The target is the bacterial ferrous iron transport protein A: MDKKSAQNIEKPDTGSKSPESLKPLSDLPRESRAIVRYLRGGRGFSARLASMGVTPGVEVTVLQNFGRGPMIVTVRDTRIALGRGEAHKVLVEAL

The starting binder is a nanobody (VHH), numbered sequentially along its chain: QVQLQESGGGLVQPGGSLRLSCAASGTIVGFSGLGWYRQAPGKERELVASIYIGGETDYAESVEGRFTISRDNVKNTLYLQMNSLKPEDTAMYYCRDDVSGSWGQGTQVTVSS

Predicted starting complex, target first:
């Protein structure tokens, strides 16, 4: 018997919201499609993004991401520019 | 189409201040990548400052600490507060929407020594 059976006692699920399955929009390469799931900024940040249609459940497509400087994405045929730090605060589910 | 119109330029002494305004209108309304550029005589147009959708800003090194970009999303107006002006800040200043590539007509800033 060479199978180790080290028991990892699973902690109870506390219902904590965790973004383990999500990644920052800033990590997605050009032509990626993704669904917005969370905005980690404050209320002002979230309100500004919402005014341009960037809200949970909305699909975004990455048009430009060079890994440095601002990102350009499309939301409902509208192009918007996000700073690097702003794109990091948008958590998405890649499609 | 985005339409951009600058104002607030003028003649000012070194050390003085000016505030530029850029009124934005048209099909795409919102401040997601608007910026200020400038072009001095005999030089290429250069980026001065940009502001992005959530309020993050970038500045050219030559103006950082002296200039402040800001916006009013209700009025669709972009501002550039210019303090501690120097003769080398003399240029035509332009508002640009980096997403659409649209330019305003420009407003002249002259800092006389």
């Amino acid at each position: 018997m060479d199978k180790k059976s080290a028991q990892n006692i699973e902690k109870p699920d506390t219902g904590s919201k965790s973004p383990e399955s999500l990644k920052p929009l800033s990590d997605l390469p050009r032509e990626s499609r993704a669904i917005v799931r969370y905005l980690r900024g404050g209320r002002g940040f979230s309100a500004r993004l919402a005014s341009m249609g960037v809200t949970p459940g909305v699909e975004v497509t990455v048009l430009q991401n060079f890994g440095r400087g601002p990102m350009i994405v499309t939301v409902r045929d509208t192009r918007i520019a996000l700073g690097r730090g702003e794109a990091h605060k948008v958590l998405v589910e890649a499609l | 189409q985005v339409q951009l119109q600058e104002s607030g330029g003028g003649l000012v002494q070194p050390g003085g201040s000016l505030r530029l305004s850029c009124a934005a209108s048209g099909t795409i309304v919102g401040f997601s990548g608007l910026g200020w550029y400038r072009q001095a005589p005999g030089k290429e147009r250069e980026l001065v400052a940009s502001i992005y959708i959530g309020g993050e800003t970038d500045y050219a090194e030559s103006v950082e600490g002296r200039f402040t970009i800001s916006r009013d999303n209700v009025k669709n107006t972009l501002y550039l507060q210019m303090n501690s002006l120097k003769p080398e800040d003399t240029a035509m200043y332009y508002c640009r929407d980096d997403v659409s590539g649209s330019w305003g007509q420009g407003t002249q800033v002259t800092v006389s020594s």

All structures and binding effects described here were computed, and none was observed in an experiment.

## Step 1: G54S/D98Y

G54, in the binder's CDR2, formed backbone hydrogen bonds to the target's R48 and E86, while D98, in CDR3, had no lasting contact. With G54S/D98Y, predicted affinity was much higher, and this became the working design.

S54 packed against the target's F45 and E86 and bonded to E86 through both backbone and side chain. Y98 lay against the target's P70 and A81. A hydroxyl suits a carboxylate, and an aromatic ring suits proline, so either change could have helped.

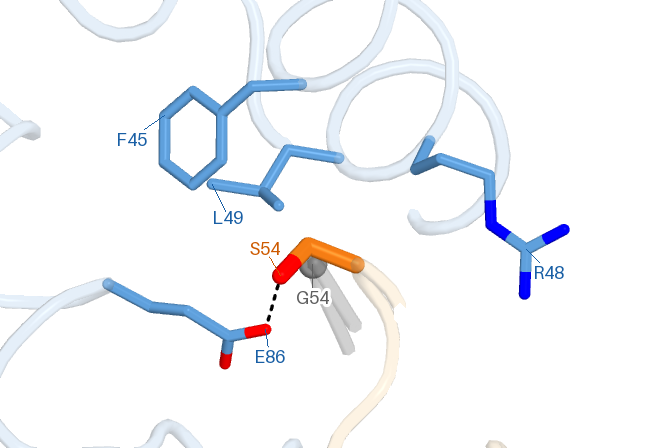
G54S is shown near the target's F45, R48, L49 and E86, with the old side chain gray, the new one orange and target residues blue. Here and below, any dashes link polar atoms that lie close in one sampled model; the text counts only contacts that most of the models share.

## Step 2: E56R

The binder's E56, in CDR2, hydrogen-bonded to the backbone of the target's G85 and E86, despite lying near the like charge of E86. Reversing its charge with E56R was predicted to be very harmful, and glutamate stayed.

The variant could not be placed reliably on the target. Glutamate can accept hydrogen bonds from backbone NH groups at the start of a helix, as arginine's side chain cannot, and this probably outweighed the repulsion.

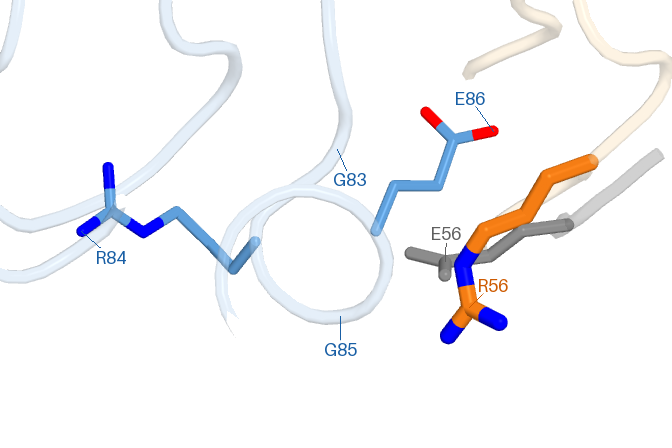
E56R is shown beside the target's G83, R84, G85 and E86.

## Step 3: I53F

I53, in the binder's CDR2, touched the target's M52 and made a backbone hydrogen bond to R48. The I53F variant was superior by the score and replaced the working design.

The ring contacted the target's F45, R48, L49, M52, L82 and E86, apparently filling a largely hydrophobic pocket better than isoleucine had. Nearby, the binder's E56 added a hydrogen bond to the backbone of the target's R84.

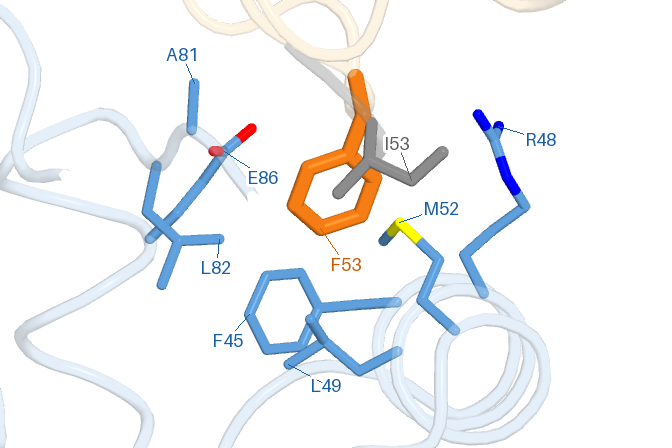
I53F is shown among the target's F45, R48, L49, M52, A81, L82 and E86.

## Step 4: I28T/Y98L

The binder's I28, in CDR1, had no persistent contact, whereas Y98 rested on the target's P70 and A81. Predicted affinity fell sharply with I28T/Y98L, so neither change was kept.

No dependable binding arrangement emerged. Removing a ring from the interface seemed the likelier cause, although this pair alone could not show it.

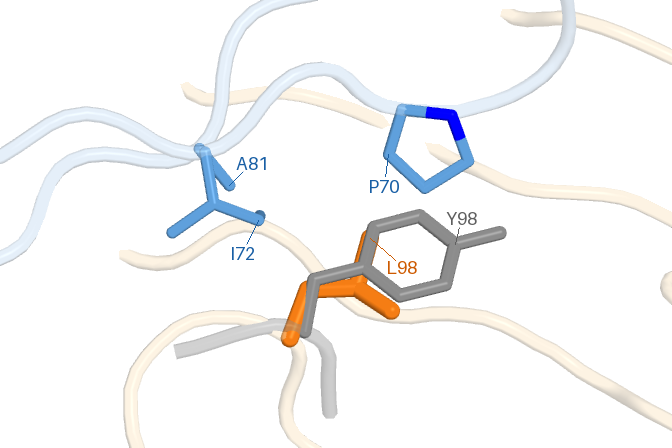
Y98L is shown with the target's P70, I72 and A81.

## Step 5: G33L

G33, in the binder's CDR1, only grazed the target's A81. G33L, which introduced a branched hydrophobic side chain, was far inferior by the score and was dropped.

The model could not settle on a complex. Leucine may have been too large for the space facing the target's strand.

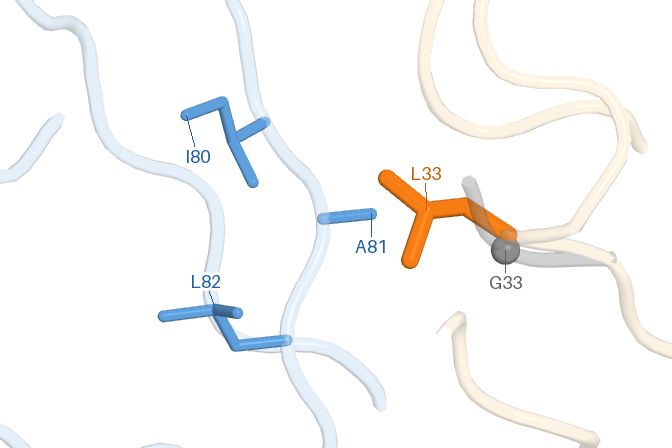
G33L is overlaid on the working design's pose, near the target's I80, A81 and L82.

## Step 6: S50T

The binder's S50, in CDR2, made marginal contact with the target's P70. Adding a methyl group through S50T gave a much lower predicted affinity, and serine was retained.

The variant's placement was uncertain, and so faint an original contact does not explain the loss. A branched side chain might have disturbed neighboring binder residues.

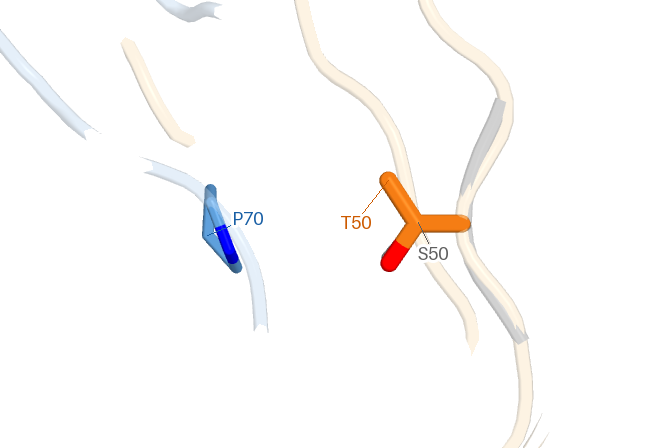
S50T is overlaid on the working design's pose, beside the target's P70.

## Step 7: G33A

The binder's G33, still just brushing the target's A81, was next changed to alanine. G33A was predicted to be helpful and joined the working design.

A33 packed against the target's A81, and the binder's F31 gained contact with the target's R48, although the binder's S32 and Y98 lost their contacts with A81. A methyl group seemed to fill a gap too small for leucine.

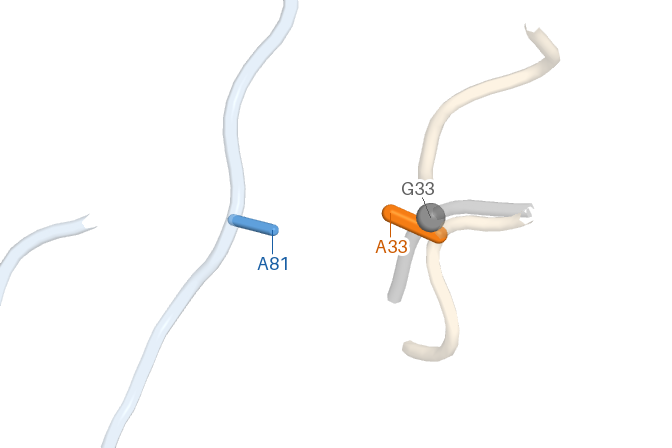
G33A is shown facing the target's A81.

## Step 8: S54G

The binder's S54 packed against the target's E86 and bonded to it through backbone and side chain. S54G restored the starting residue. By the score it was far inferior, so serine remained.

Glycine kept only the backbone bond, and the binder's F53 lost contact with the target's F45 and E86. New backbone bonds elsewhere in CDR2 evidently did not compensate. Serine probably both engaged E86 and helped seat the adjacent ring.

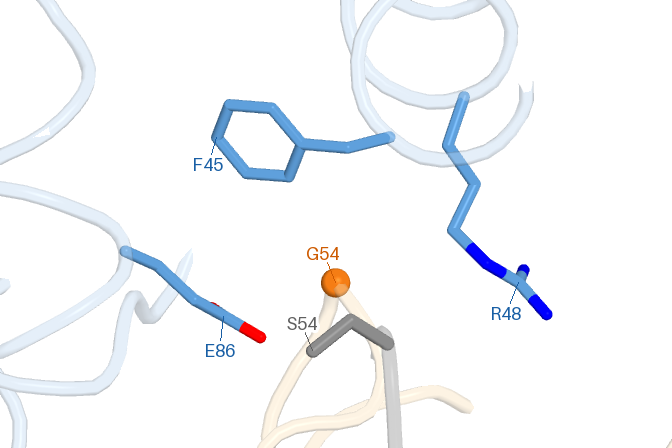
S54G is shown with the target's F45, R48 and E86.

## Step 9: F31Q

F31, in the binder's CDR1, leaned on the target's R48. The polar replacement F31Q was predicted to be harmless, but it offered no clear gain and was not adopted.

Q31 made a backbone hydrogen bond to R48 in place of the packing. The two interactions may have been of similar value, suggesting that a ring was dispensable here.

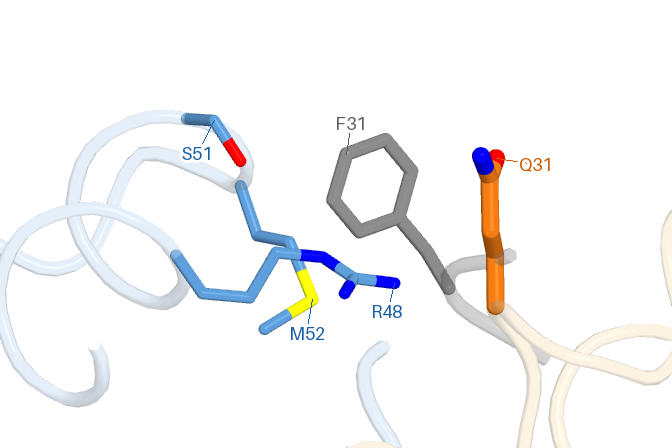
F31Q is shown near the target's R48, S51 and M52.

## Step 10: S54F

S54F put a large ring where the binder's serine hydrogen-bonded to the target's E86. Predicted affinity was far lower, and the working design stood.

No convincing complex was found. Phenylalanine lacked the hydroxyl and probably crowded the site as well. Together with the glycine result, this pointed to a need for a small hydrogen-bond donor.

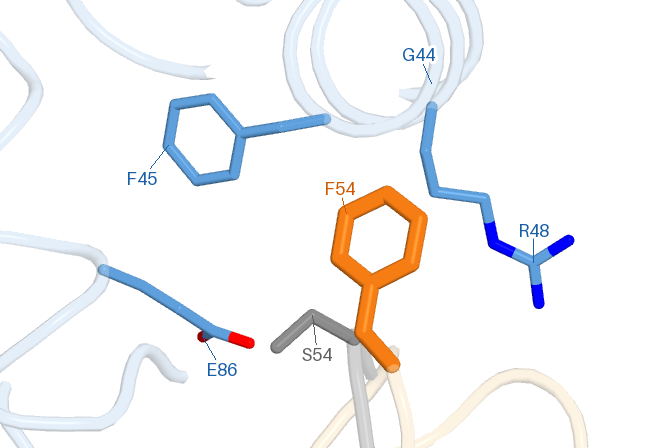
S54F is shown near the target's G44, F45, R48 and E86.

## Step 11: Y52F

Y52, in the binder's CDR2, lay against the target's P70, G83, L82 and E86. Removing its hydroxyl with Y52F left predicted affinity about the same, and tyrosine was kept.

F52 touched the same target residues, which suggested that the ring did the work and the hydroxyl added little.

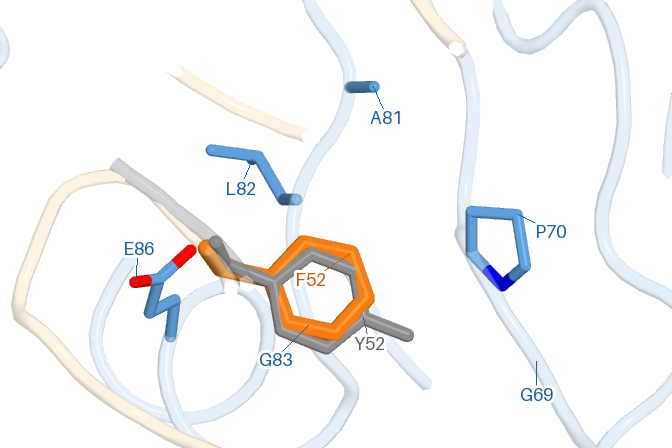
Y52F is shown among the target's G69, P70, A81, L82, G83 and E86.

## Step 12: Y98L

The binder's Y98 now packed only against the target's P70. Y98L, this time on its own, was predicted to be strongly harmful and was discarded.

The binding arrangement was again unresolved, so this change could have accounted for the loss in step 4. Hydrophobicity alone seemed insufficient, perhaps because proline packs better against a flat aromatic face.

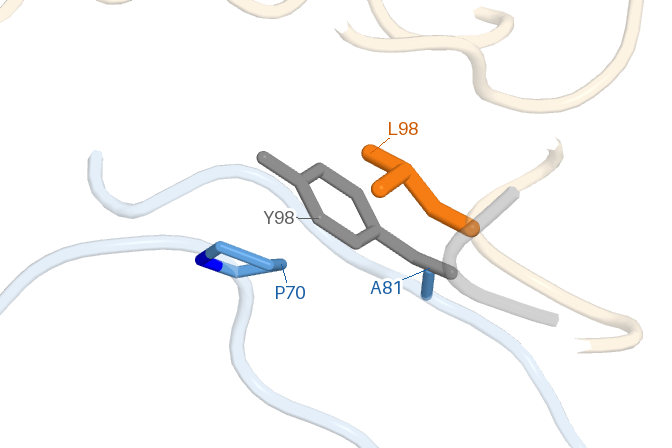
Y98L is shown beside the target's P70 and A81.

## Step 13: F53N

The binder's F53 sat among the target's F45, R48, L49, M52, L82 and E86. With the smaller, polar side chain of F53N, the design was much inferior by the score, and phenylalanine stayed.

N53 packed only against M52 and made a backbone hydrogen bond to R48. Most of the pocket was presumably left empty.

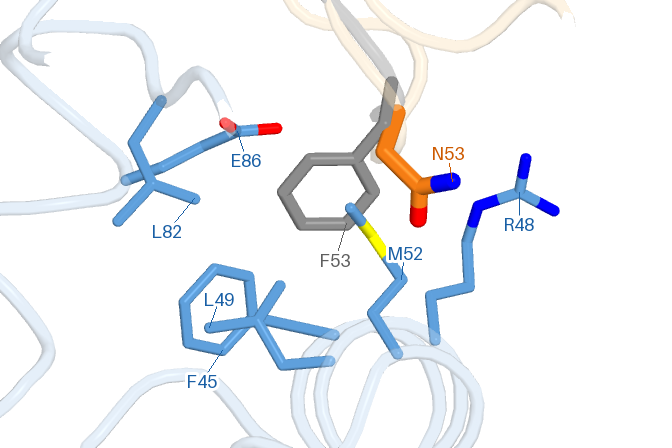
F53N is shown with the target's F45, R48, L49, M52, L82 and E86.

## Step 14: F31M/F53S

F31M/F53S replaced two binder rings, one resting on the target's R48 and the other filling the pocket beside it. The pair lowered predicted affinity greatly and was not carried forward.

M31 found no stable contact, and S53 made only a backbone hydrogen bond to R48. The earlier single changes suggested that emptying the pocket mattered more, though these two were not separated.

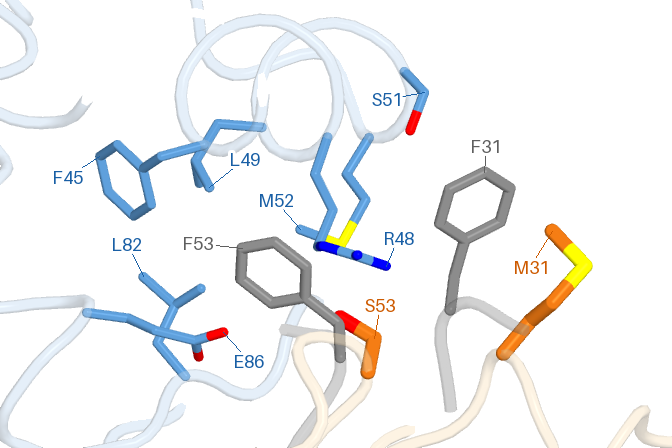
F31M/F53S is shown near the target's F45, R48, L49, S51, M52, L82 and E86.

## Step 15: A33H

The methyl group of the binder's A33 touched the target's A81. For A33H, predicted affinity was much lower, and alanine remained.

The model gave no trustworthy placement. Histidine and leucine differ in polarity but are both much larger than alanine, making size the likely shared problem.

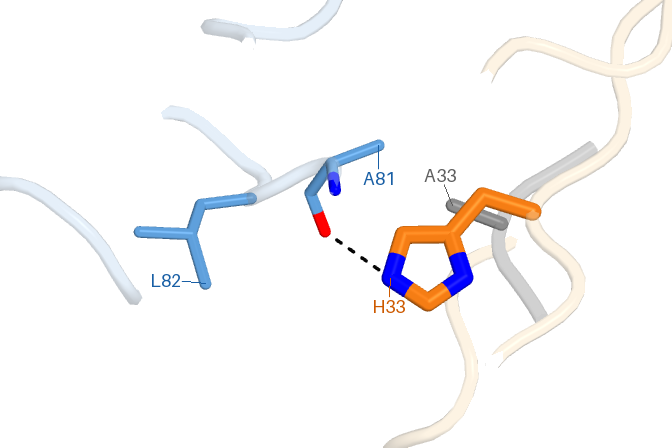
A33H is shown beside the target's A81 and L82.

## Step 16: A33S/Y98W

The binder's A33 and Y98 packed against the target's A81 and P70, respectively. Taken together, A33S/Y98W was predicted to be harmful, and the working design was unchanged.

Both contacts survived, and S33 added a hydrogen bond to the backbone of A81, but the binder's F31 lost touch with the target's R48. These contacts did not clearly explain the decline or identify which change caused it.

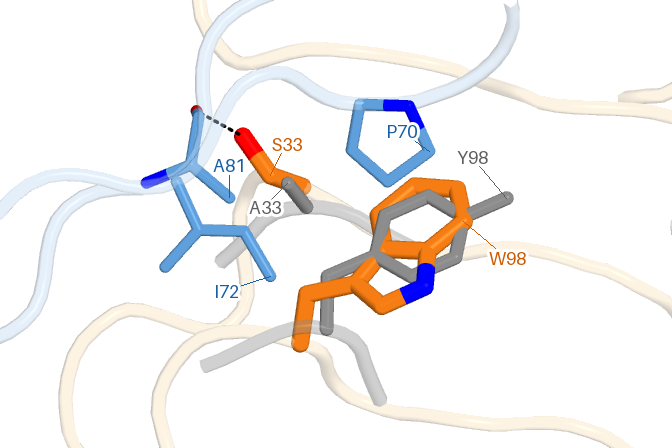
A33S/Y98W is shown with the target's P70, I72 and A81.

## Step 17: S54G/E56R

The binder's S54 bonded to the target's E86, and E56 bonded to the backbone of the target's R84, G85 and E86. S54G/E56R proved far inferior by the score and was set aside.

No reliable complex was obtained. Each change had been unfavorable alone, and together they probably removed much of the polar attachment to this helix.

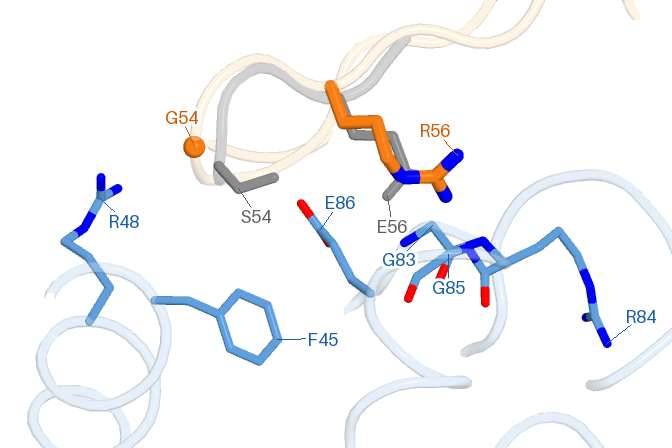
S54G/E56R is overlaid on the working design's pose, near the target's F45, R48, G83, R84, G85 and E86.

## The final design

The best design came from step 7 and carried G33A/I53F/G54S/D98Y. Its interface was modelled with confidence, and its predicted affinity was much higher than that of the starting nanobody.

Its sequence was: QVQLQESGGGLVQPGGSLRLSCAASGTIVGFSALGWYRQAPGKERELVASIYFSGETDYAESVEGRFTISRDNVKNTLYLQMNSLKPEDTAMYYCRDYVSGSWGQGTQVTVSS

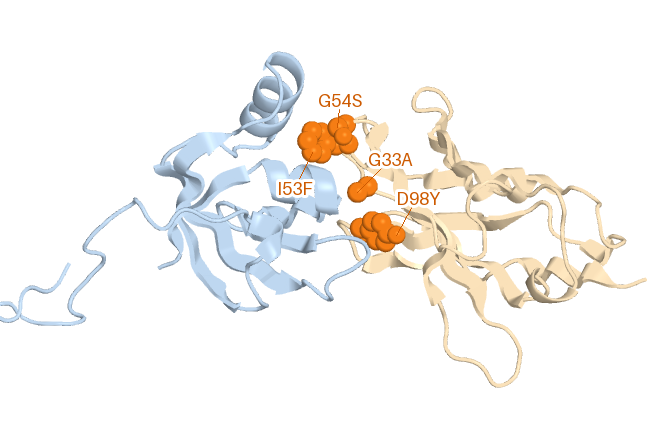
The whole final complex is shown with the target pale blue, the binder pale orange and side chains that differ from the start as orange spheres.

## What this target wants from a binder

The predictions favored an interface centered on CDR2. At binder position 53, phenylalanine best filled the pocket formed by the target's F45, R48, L49, M52 and L82. At 54, serine supplied a small donor for the target's E86, and at 56, glutamate engaged the backbone of the target's R84 to E86.

Around this core, the predictions favored alanine at binder position 33 against the target's A81 and tyrosine at 98 against the target's P70. Either tyrosine or phenylalanine served at 52, and position 31 accepted glutamine as well as phenylalanine.

The changes to avoid, by these predictions, were bulky residues at binder position 33, threonine at 50, small polar residues at 53, glycine or phenylalanine at 54 and leucine at 98. Arginine at 56 was also strongly disfavored, however attractive it looked beside the target's negative charge.